# A nanobody interface with a DNA methyltransferase repair protein

The target was bacterial methylated-DNA--protein-cysteine methyltransferase.

Target sequence: MNRVHTVVDSPVGKLTLVAAGDRLAGVYMEQQRHRPPEETFGARDEMPFAETTRQLEEYFDGERTEFDLPLHFDGTDFQRSVWTELSQIPFGETVSYAELAARIGKPSAVRAVGAANGRNPISIIVPCHRVIGSGGSLTGYGGGLPRKQFLLAFEGVPGQLSLG

Starting nanobody, numbered sequentially rather than by an antibody scheme: AVQLQASGGGFVQPGGSLRLSCAASGFTISKYGVGWFRQAPGKEREFVSAISDDGGSTYYADSVKGRFTISRDNSKNTVYLQMNSLRAEDTATYYCAALGTDEGGKNGTLYWGQGTQVTVSS

Modelled complex:
Amino acid sequence: MNRVHTVVDSPVGKLTLVAAGDRLAGVYMEQQRHRPPEETFGARDEMPFAETTRQLEEYFDGERTEFDLPLHFDGTDFQRSVWTELSQIPFGETVSYAELAARIGKPSAVRAVGAANGRNPISIIVPCHRVIGSGGSLTGYGGGLPRKQFLLAFEGVPGQLSLG
Amino acid sequence: AVQLQASGGGFVQPGGSLRLSCAASGFTISKYGVGWFRQAPGKEREFVSAISDDGGSTYYADSVKGRFTISRDNSKNTVYLQMNSLRAEDTATYYCAALGTDEGGKNGTLYWGQGTQVTVSS
Repeated sequence: MNRVHTVVDSPVGKLTLVAAGDRLAGVYMEQQRHRPPEETFGARDEMPFAETTRQLEEYFDGERTEFDLPLHFDGTDFQRSVWTELSQIPFGETVSYAELAARIGKPSAVRAVGAANGRNPISIIVPCHRVIGSGGSLTGYGGGLPRKQFLLAFEGVPGQLSLG
Repeated sequence: AVQLQASGGGFVQPGGSLRLSCAASGFTISKYGVGWFRQAPGKEREFVSAISDDGGSTYYADSVKGRFTISRDNSKNTVYLQMNSLRAEDTATYYCAALGTDEGGKNGTLYWGQGTQVTVSS
């Protein structure tokens, strides 16, 4: 499938958007863990991203709490089940990794769920930042702890911007 | 030393204006996205406004859209929040946070500092 990409501004830094045909296939932060090689993103082309860009702008304006975009997931059946379930976590809410594992019907697979969460190809829009450790720890985010903290604070999750 | 300093708060009557400053020292704020947040007594911290690195894009919560303006002055290493038409509901401690990559680092860096109090008498 032919891929194209663009780069947009955001409060959390530049975001690389990747499309596979008419579907969004990636949203990558700068220096994101597990970021695919740049050559896999295809040619630069802004045309397929007008609606994605508009919805991201509305999100960062606080006007949008849900995304309505056609998505393409490259991954195993297990990974896709995790990423699909992530999309159900509402804006401003969090779930634990154990709860996410239970929601996909695999409560014993908590570690594997964490690994799949960290490999989320579509940051922000598929909200892997909304998954936290038991006791509220911020682990397993491919964009790094500072970006996770910022996004959670942005969404109004308690206790995310503290002194020091 | 690396610091991010929010200032410019005060007392103001409803309908009045204030300009808050978020000044960076020890790092270059133009390489950072900046967000303003506020926290009223007994409430959780909420998002107010943000500006992208390079200053290309600005964002506003619905409750402040049309009344507040965020801007960047890189020559002073500072981001501003101009607050007009202030209301009692805007009373809060305001915090700024700067998010970006430190020089030579692989991960993002989040700086933030002490808040500045804004009080709007009803």

All structures and effects on binding were computed predictions, not measurements.

## The edges of the binding loops

The first mutant combined S52D+G108S. In the starting design, the initial baseline, CDR2's Ser52 brushed target Asp9 and Ser10, while CDR3's Gly108 grazed target Pro146 and Arg147. Carrying both edits, the binder was predicted to interact far more weakly, with no reliable placement on the target. Aspartate may have been repelled by target Asp9, although either edit could have been responsible.

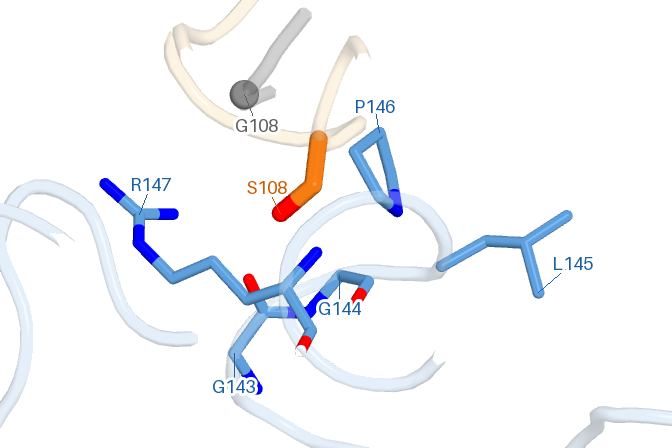
G108S overlaid on the baseline pose near target Pro146 and Arg147, with the old residue gray, the new one orange and the target blue. Throughout, dashed lines are the polar contacts of just the one model drawn; only those that persist from model to model count as bonds in the text.

G33N+K106P changed CDR1's Gly33 and CDR3's Lys106, which lightly touched target Pro11 and Gln31, respectively. The modelled complex bound about as tightly as the baseline, which was retained. Asn33 hydrogen-bonded to the backbone of target Ser10 and Pro11, while Pro106 made no lasting contact. Losses elsewhere, including binder Asp54's salt bridge to target Lys14, may have offset the gains.

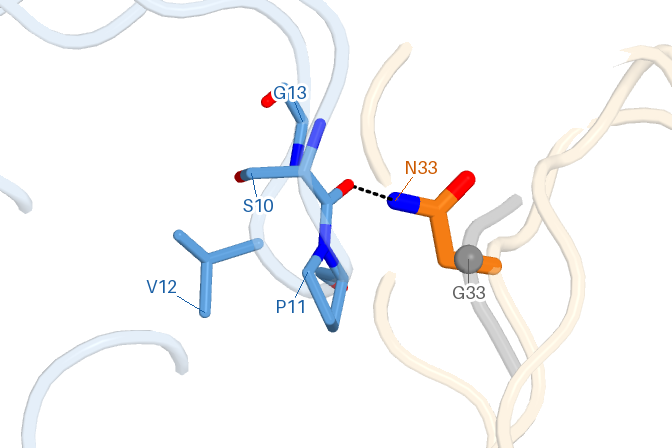
G33N beside target Ser10 and Pro11.

T101R+L110M replaced two CDR3 residues: Thr101, which skimmed target Gln31, and Leu110, which rested against target Pro146 and Gln149. Predicted binding diminished sharply, leaving no dependable pose. Flexible methionine may have fitted that helix less well than leucine, or arginine may have been too large.

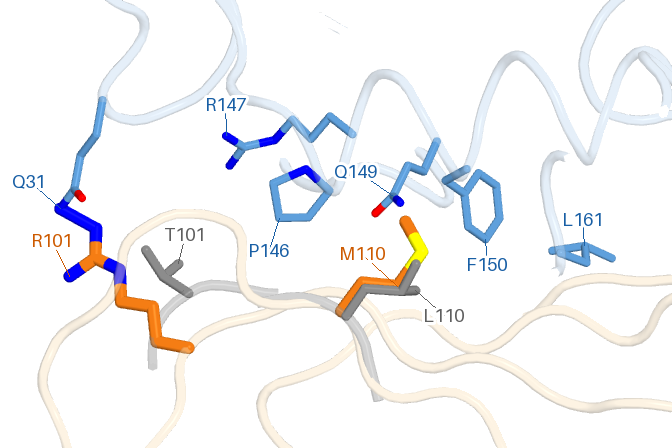
T101R+L110M with target Gln31, Pro146 and Gln149.

## CDR2 and the surface around target Pro11

Y59L+G105H altered CDR2's Tyr59, which lay against target Pro11, Phe60 and Asp61, and CDR3's Gly105, whose backbone hydrogen-bonded to target Gln31. The computed association seemed to deteriorate greatly, and the binder's position became uncertain. Leucine perhaps could not cover the surface that the flat aromatic ring had spanned, though histidine may also have crowded CDR3.

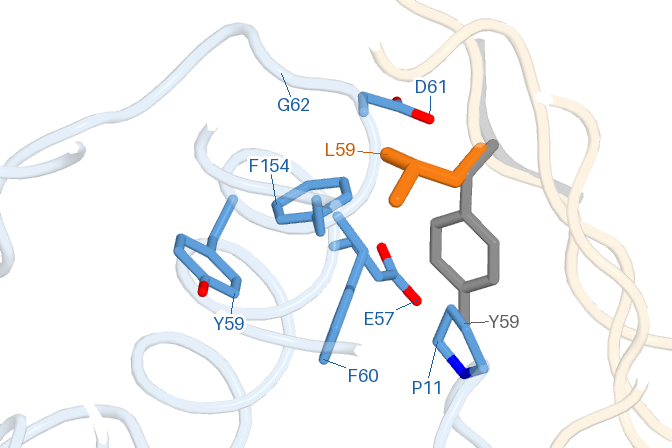
Y59L overlaid on the baseline pose near target Pro11, Phe60 and Asp61.

D53H+Y59S removed the same ring along with CDR2's Asp53, which sat near the similarly charged target Asp9 and Glu30. The predicted interaction was far weaker than the baseline's, and its geometry was unresolved. Any relief of charge repulsion was possibly outweighed by lost tyrosine packing.

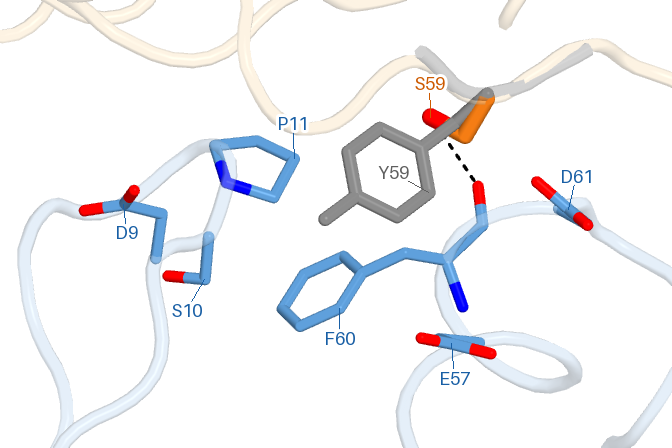
Y59S facing target Pro11, Phe60 and Asp61.

A50L+Y59S enlarged one CDR2 side chain and shrank another, both of which had contacted target Pro11. The complex was expected to bind much less tightly, and no clear arrangement emerged. Extra bulk at binder position 50 apparently did not substitute for the ring, and may itself have clashed.

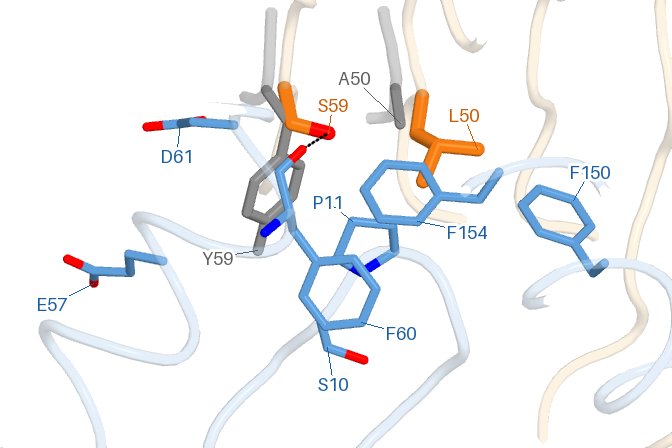
A50L+Y59S around target Pro11, Phe60 and Phe154.

S52Y+L99W introduced two aromatic residues. Ser52 had brushed target Asp9 and Ser10, while CDR3's Leu99 had nestled among target Val12, Pro146, Arg147 and Phe150. Predicted binding fell steeply, without a trustworthy pose. Since leucine was already surrounded, tryptophan plausibly lacked room, as might tyrosine at position 52.

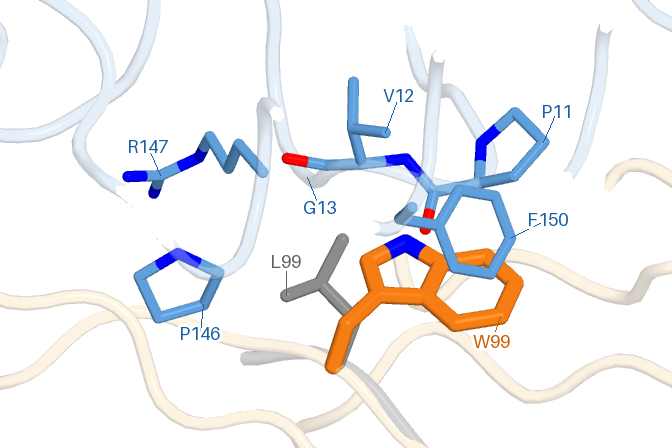
L99W overlaid on the baseline pose among target Val12, Pro146, Arg147 and Phe150.

## CDR3 and its neighbours near target Gln31 and Pro146

G105A+N107Q edited two CDR3 residues facing target Gln31: Gly105, with its backbone hydrogen bond, and Asn107, with only a glancing contact. The modelled association seemed to improve, and this mutant became the baseline.

Ala105 had no persistent target contact, while Gln107 lightly reached target Gln31, Gln32, Gly143, Gly144 and Arg147. Binder framework residue Phe37 also gained packing against target Phe154. Alanine may have restrained the loop while the longer glutamine extended its reach, but these modest contacts did not clearly explain the gain.

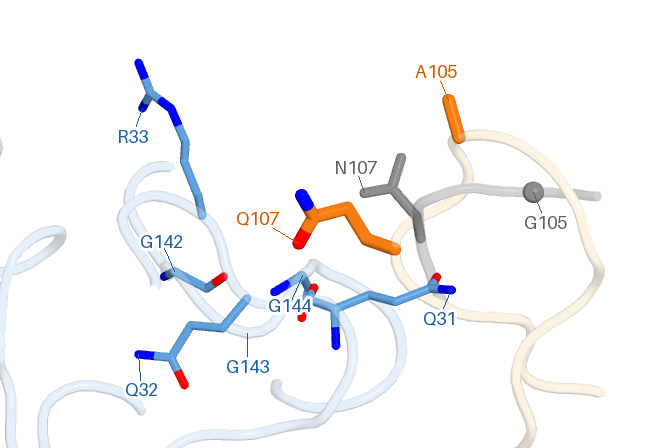
G105A+N107Q near target Gln31, Gln32, Gly143 and Gly144.

Q107E+T109I changed that new glutamine and binder Thr109, which grazed target Pro146. Carrying these edits, the binder formed a far weaker predicted interaction and could not be placed reliably. Glutamate cannot donate hydrogen bonds as glutamine does, and isoleucine lacks threonine's hydroxyl, so either might have unsettled the loop.

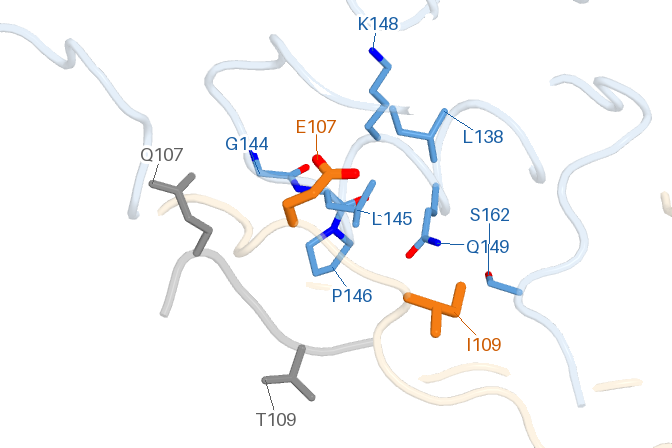
Q107E+T109I overlaid on the baseline pose near target Gly144, Pro146 and Gln149.

G33Y+L99M replaced Gly33, at the edge of target Pro11, and Leu99, seated between target Val12 and the Pro146 helix. The computed complex bound far less tightly, with no settled orientation. Tyrosine may have overfilled the space beside the proline, or methionine may have reproduced leucine's branched shape poorly.

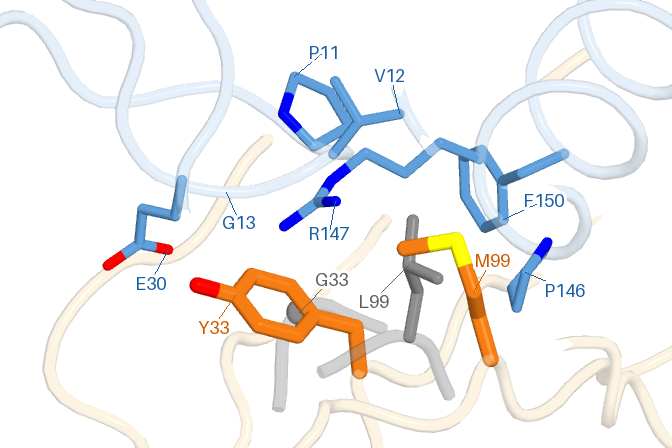
G33Y+L99M with target Pro11, Val12, Pro146 and Phe150.

Y59I+G108E exchanged Tyr59, now against target Pro11 and Phe60, and Gly108, still just reaching target Pro146 and Arg147. Predicted binding was greatly diminished. No credible pose supported a salt bridge from the glutamate to that arginine, and losing the aromatic ring was again a plausible cost.

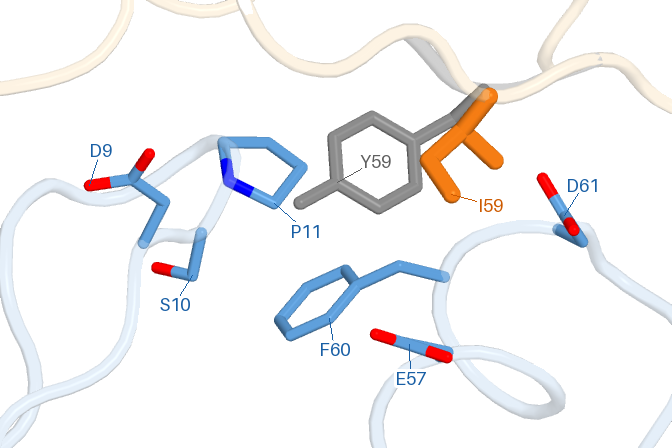
Y59I overlaid on the baseline pose beside target Pro11 and Phe60.

K106P+G108P put two prolines into CDR3, where Lys106 had skimmed target Gln31 and Gly108 had grazed target Pro146 and Arg147. The predicted association seemed to improve, and both edits joined G105A+N107Q in the baseline.

Pro106 remained marginal, but Pro108 settled against target Pro146 and Arg147. Elsewhere, binder Leu110 gained packing with target Phe150, binder Phe47 with target Asp61, and binder Ser57 with target Asp9, although Phe37 lost target Ala153. Proline restricts the backbone and offers a compact nonpolar surface, so the pair probably held the loop against the helix. Neither edit was tested alone.

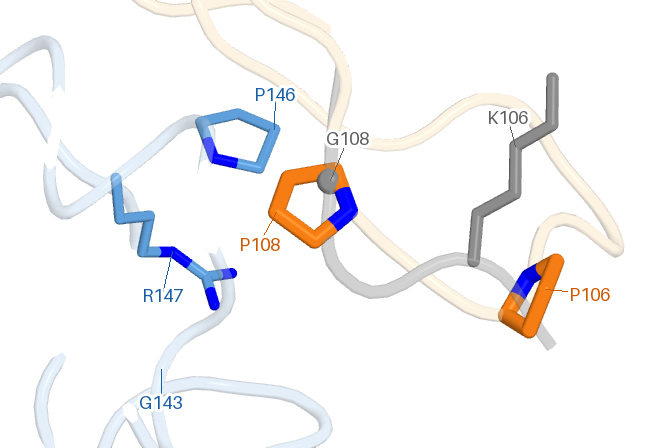
K106P+G108P near target Gly143, Pro146 and Arg147.

G56R+P108L replaced CDR2's Gly56, which brushed target Asp9, and the proline now resting on target Pro146 and Arg147. The modelled interaction was weaker than the baseline's. Leu108 kept the same packing partners, and Arg56 scarcely touched target Asp9, forming no salt bridge. With contacts so similar, the loss of proline's rigidity was one possible cause.

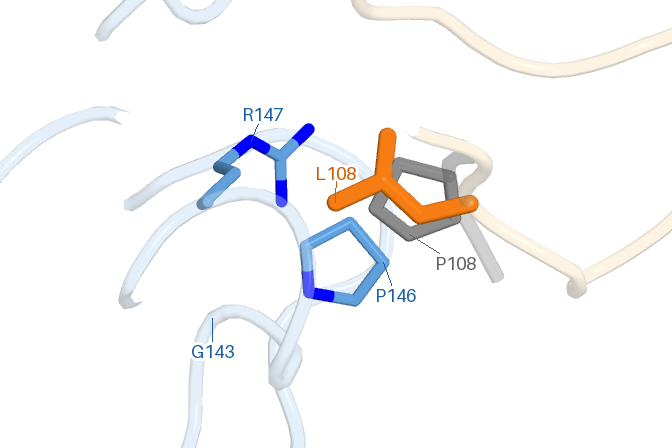
P108L beside target Pro146 and Arg147.

## The target's Asp9 strand and Pro146 helix

S52T+L110F enlarged Ser52, by now packed against target Asp9, and Leu110, which lay on target Pro146, Gln149 and Phe150. The complex was predicted to bind far less tightly. Phe110 retained those partners and added target Leu161, but Thr52 only grazed target Asp9 and Ser10. Binder Asp54 lost its salt bridge to target Lys14, and binder Ser57 its hydrogen bond to target Asp9. Disrupting these polar contacts probably cost more than the extra packing supplied.

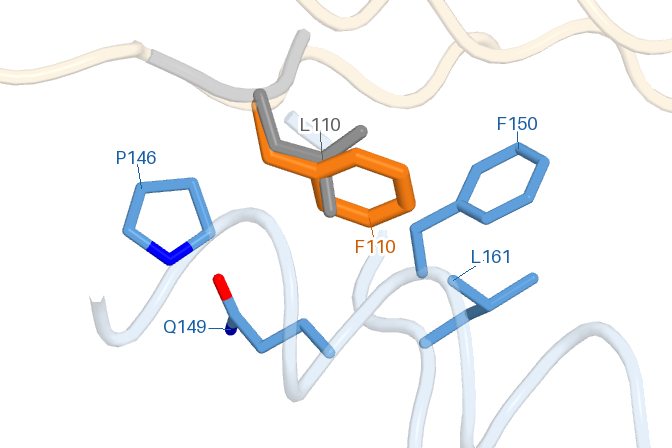
L110F among target Pro146, Gln149, Phe150 and Leu161.

G33N+T109I revisited Gly33 and Thr109, in faint contact with target Pro11 and Pro146, respectively. Computed binding diminished severely, and no convincing pose remained. G33N had been tolerated earlier, whereas both mutants containing T109I fared badly. That cast suspicion on isoleucine, although the backgrounds differed.

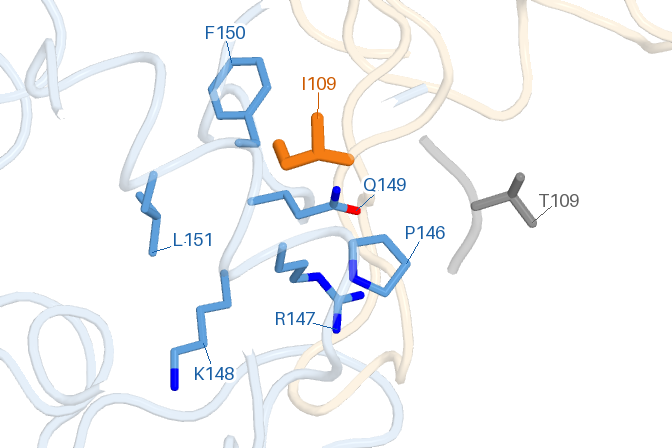
T109I overlaid on the baseline pose near target Pro146 and Gln149.

S52K+Y59F changed Ser52, against target Asp9, and Tyr59, which hydrogen-bonded to that residue's backbone and covered target Ser10, Pro11 and Phe60. The predicted association seemed to deteriorate drastically, leaving the new contacts unknown. Phenylalanine kept the ring but lacked a possibly important hydroxyl, and lysine may have been too long despite its complementary charge.

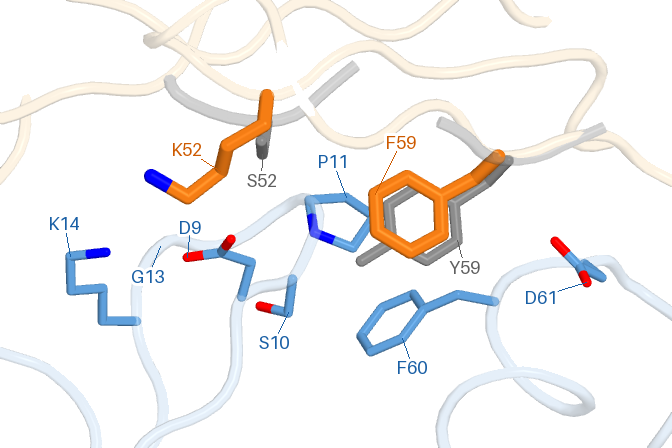
S52K+Y59F with target Asp9, Ser10, Pro11 and Phe60.

## The whole interface

The best design carried G105A+K106P+N107Q+G108P. Its interface was confidently modelled, and its predicted binding was far better than the starting design's.

Final sequence: AVQLQASGGGFVQPGGSLRLSCAASGFTISKYGVGWFRQAPGKEREFVSAISDDGGSTYYADSVKGRFTISRDNSKNTVYLQMNSLRAEDTATYYCAALGTDEGAPQPTLYWGQGTQVTVSS

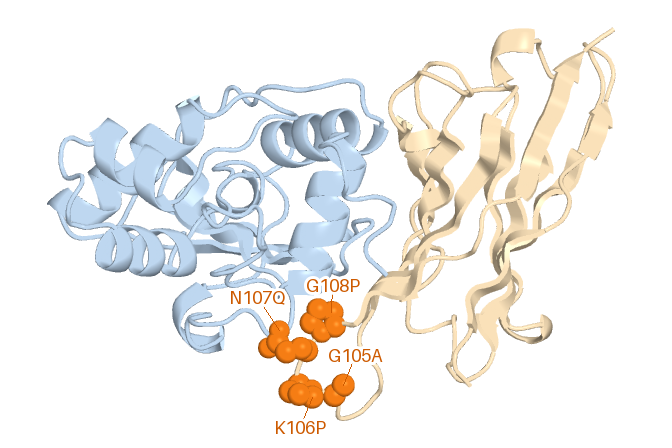
The final complex, with the target pale blue, the binder pale orange and side chains that differ from the start as orange spheres.

The predictions favored nonpolar coverage of the target's Pro146 to Phe154 helix and nearby Leu161. The binder supplied it through compact Leu99, Pro108 and Leu110 in CDR3, supported by the unedited framework aromatics Phe37, Phe47, Tyr95 and Trp112. They also favored a presumably stiffer CDR3, with Ala105, Pro106 and neutral Gln107 preceding Pro108.

Around target Asp9 to Pro11, the favored binder kept small Ala50 and Ser52, hydrogen-bonding Ser57, and Tyr59 with both ring and hydroxyl. Salt bridges joined binder Asp54 to target Lys14, and binder Lys65 to target Asp61 and Glu63.

Because all edits came in pairs, individual warnings remained inferences. The predictions argued against replacing binder Tyr59, Leu99 or Leu110, enlarging Ser52, placing glutamate at 107 or 108, or exchanging Thr109 for isoleucine.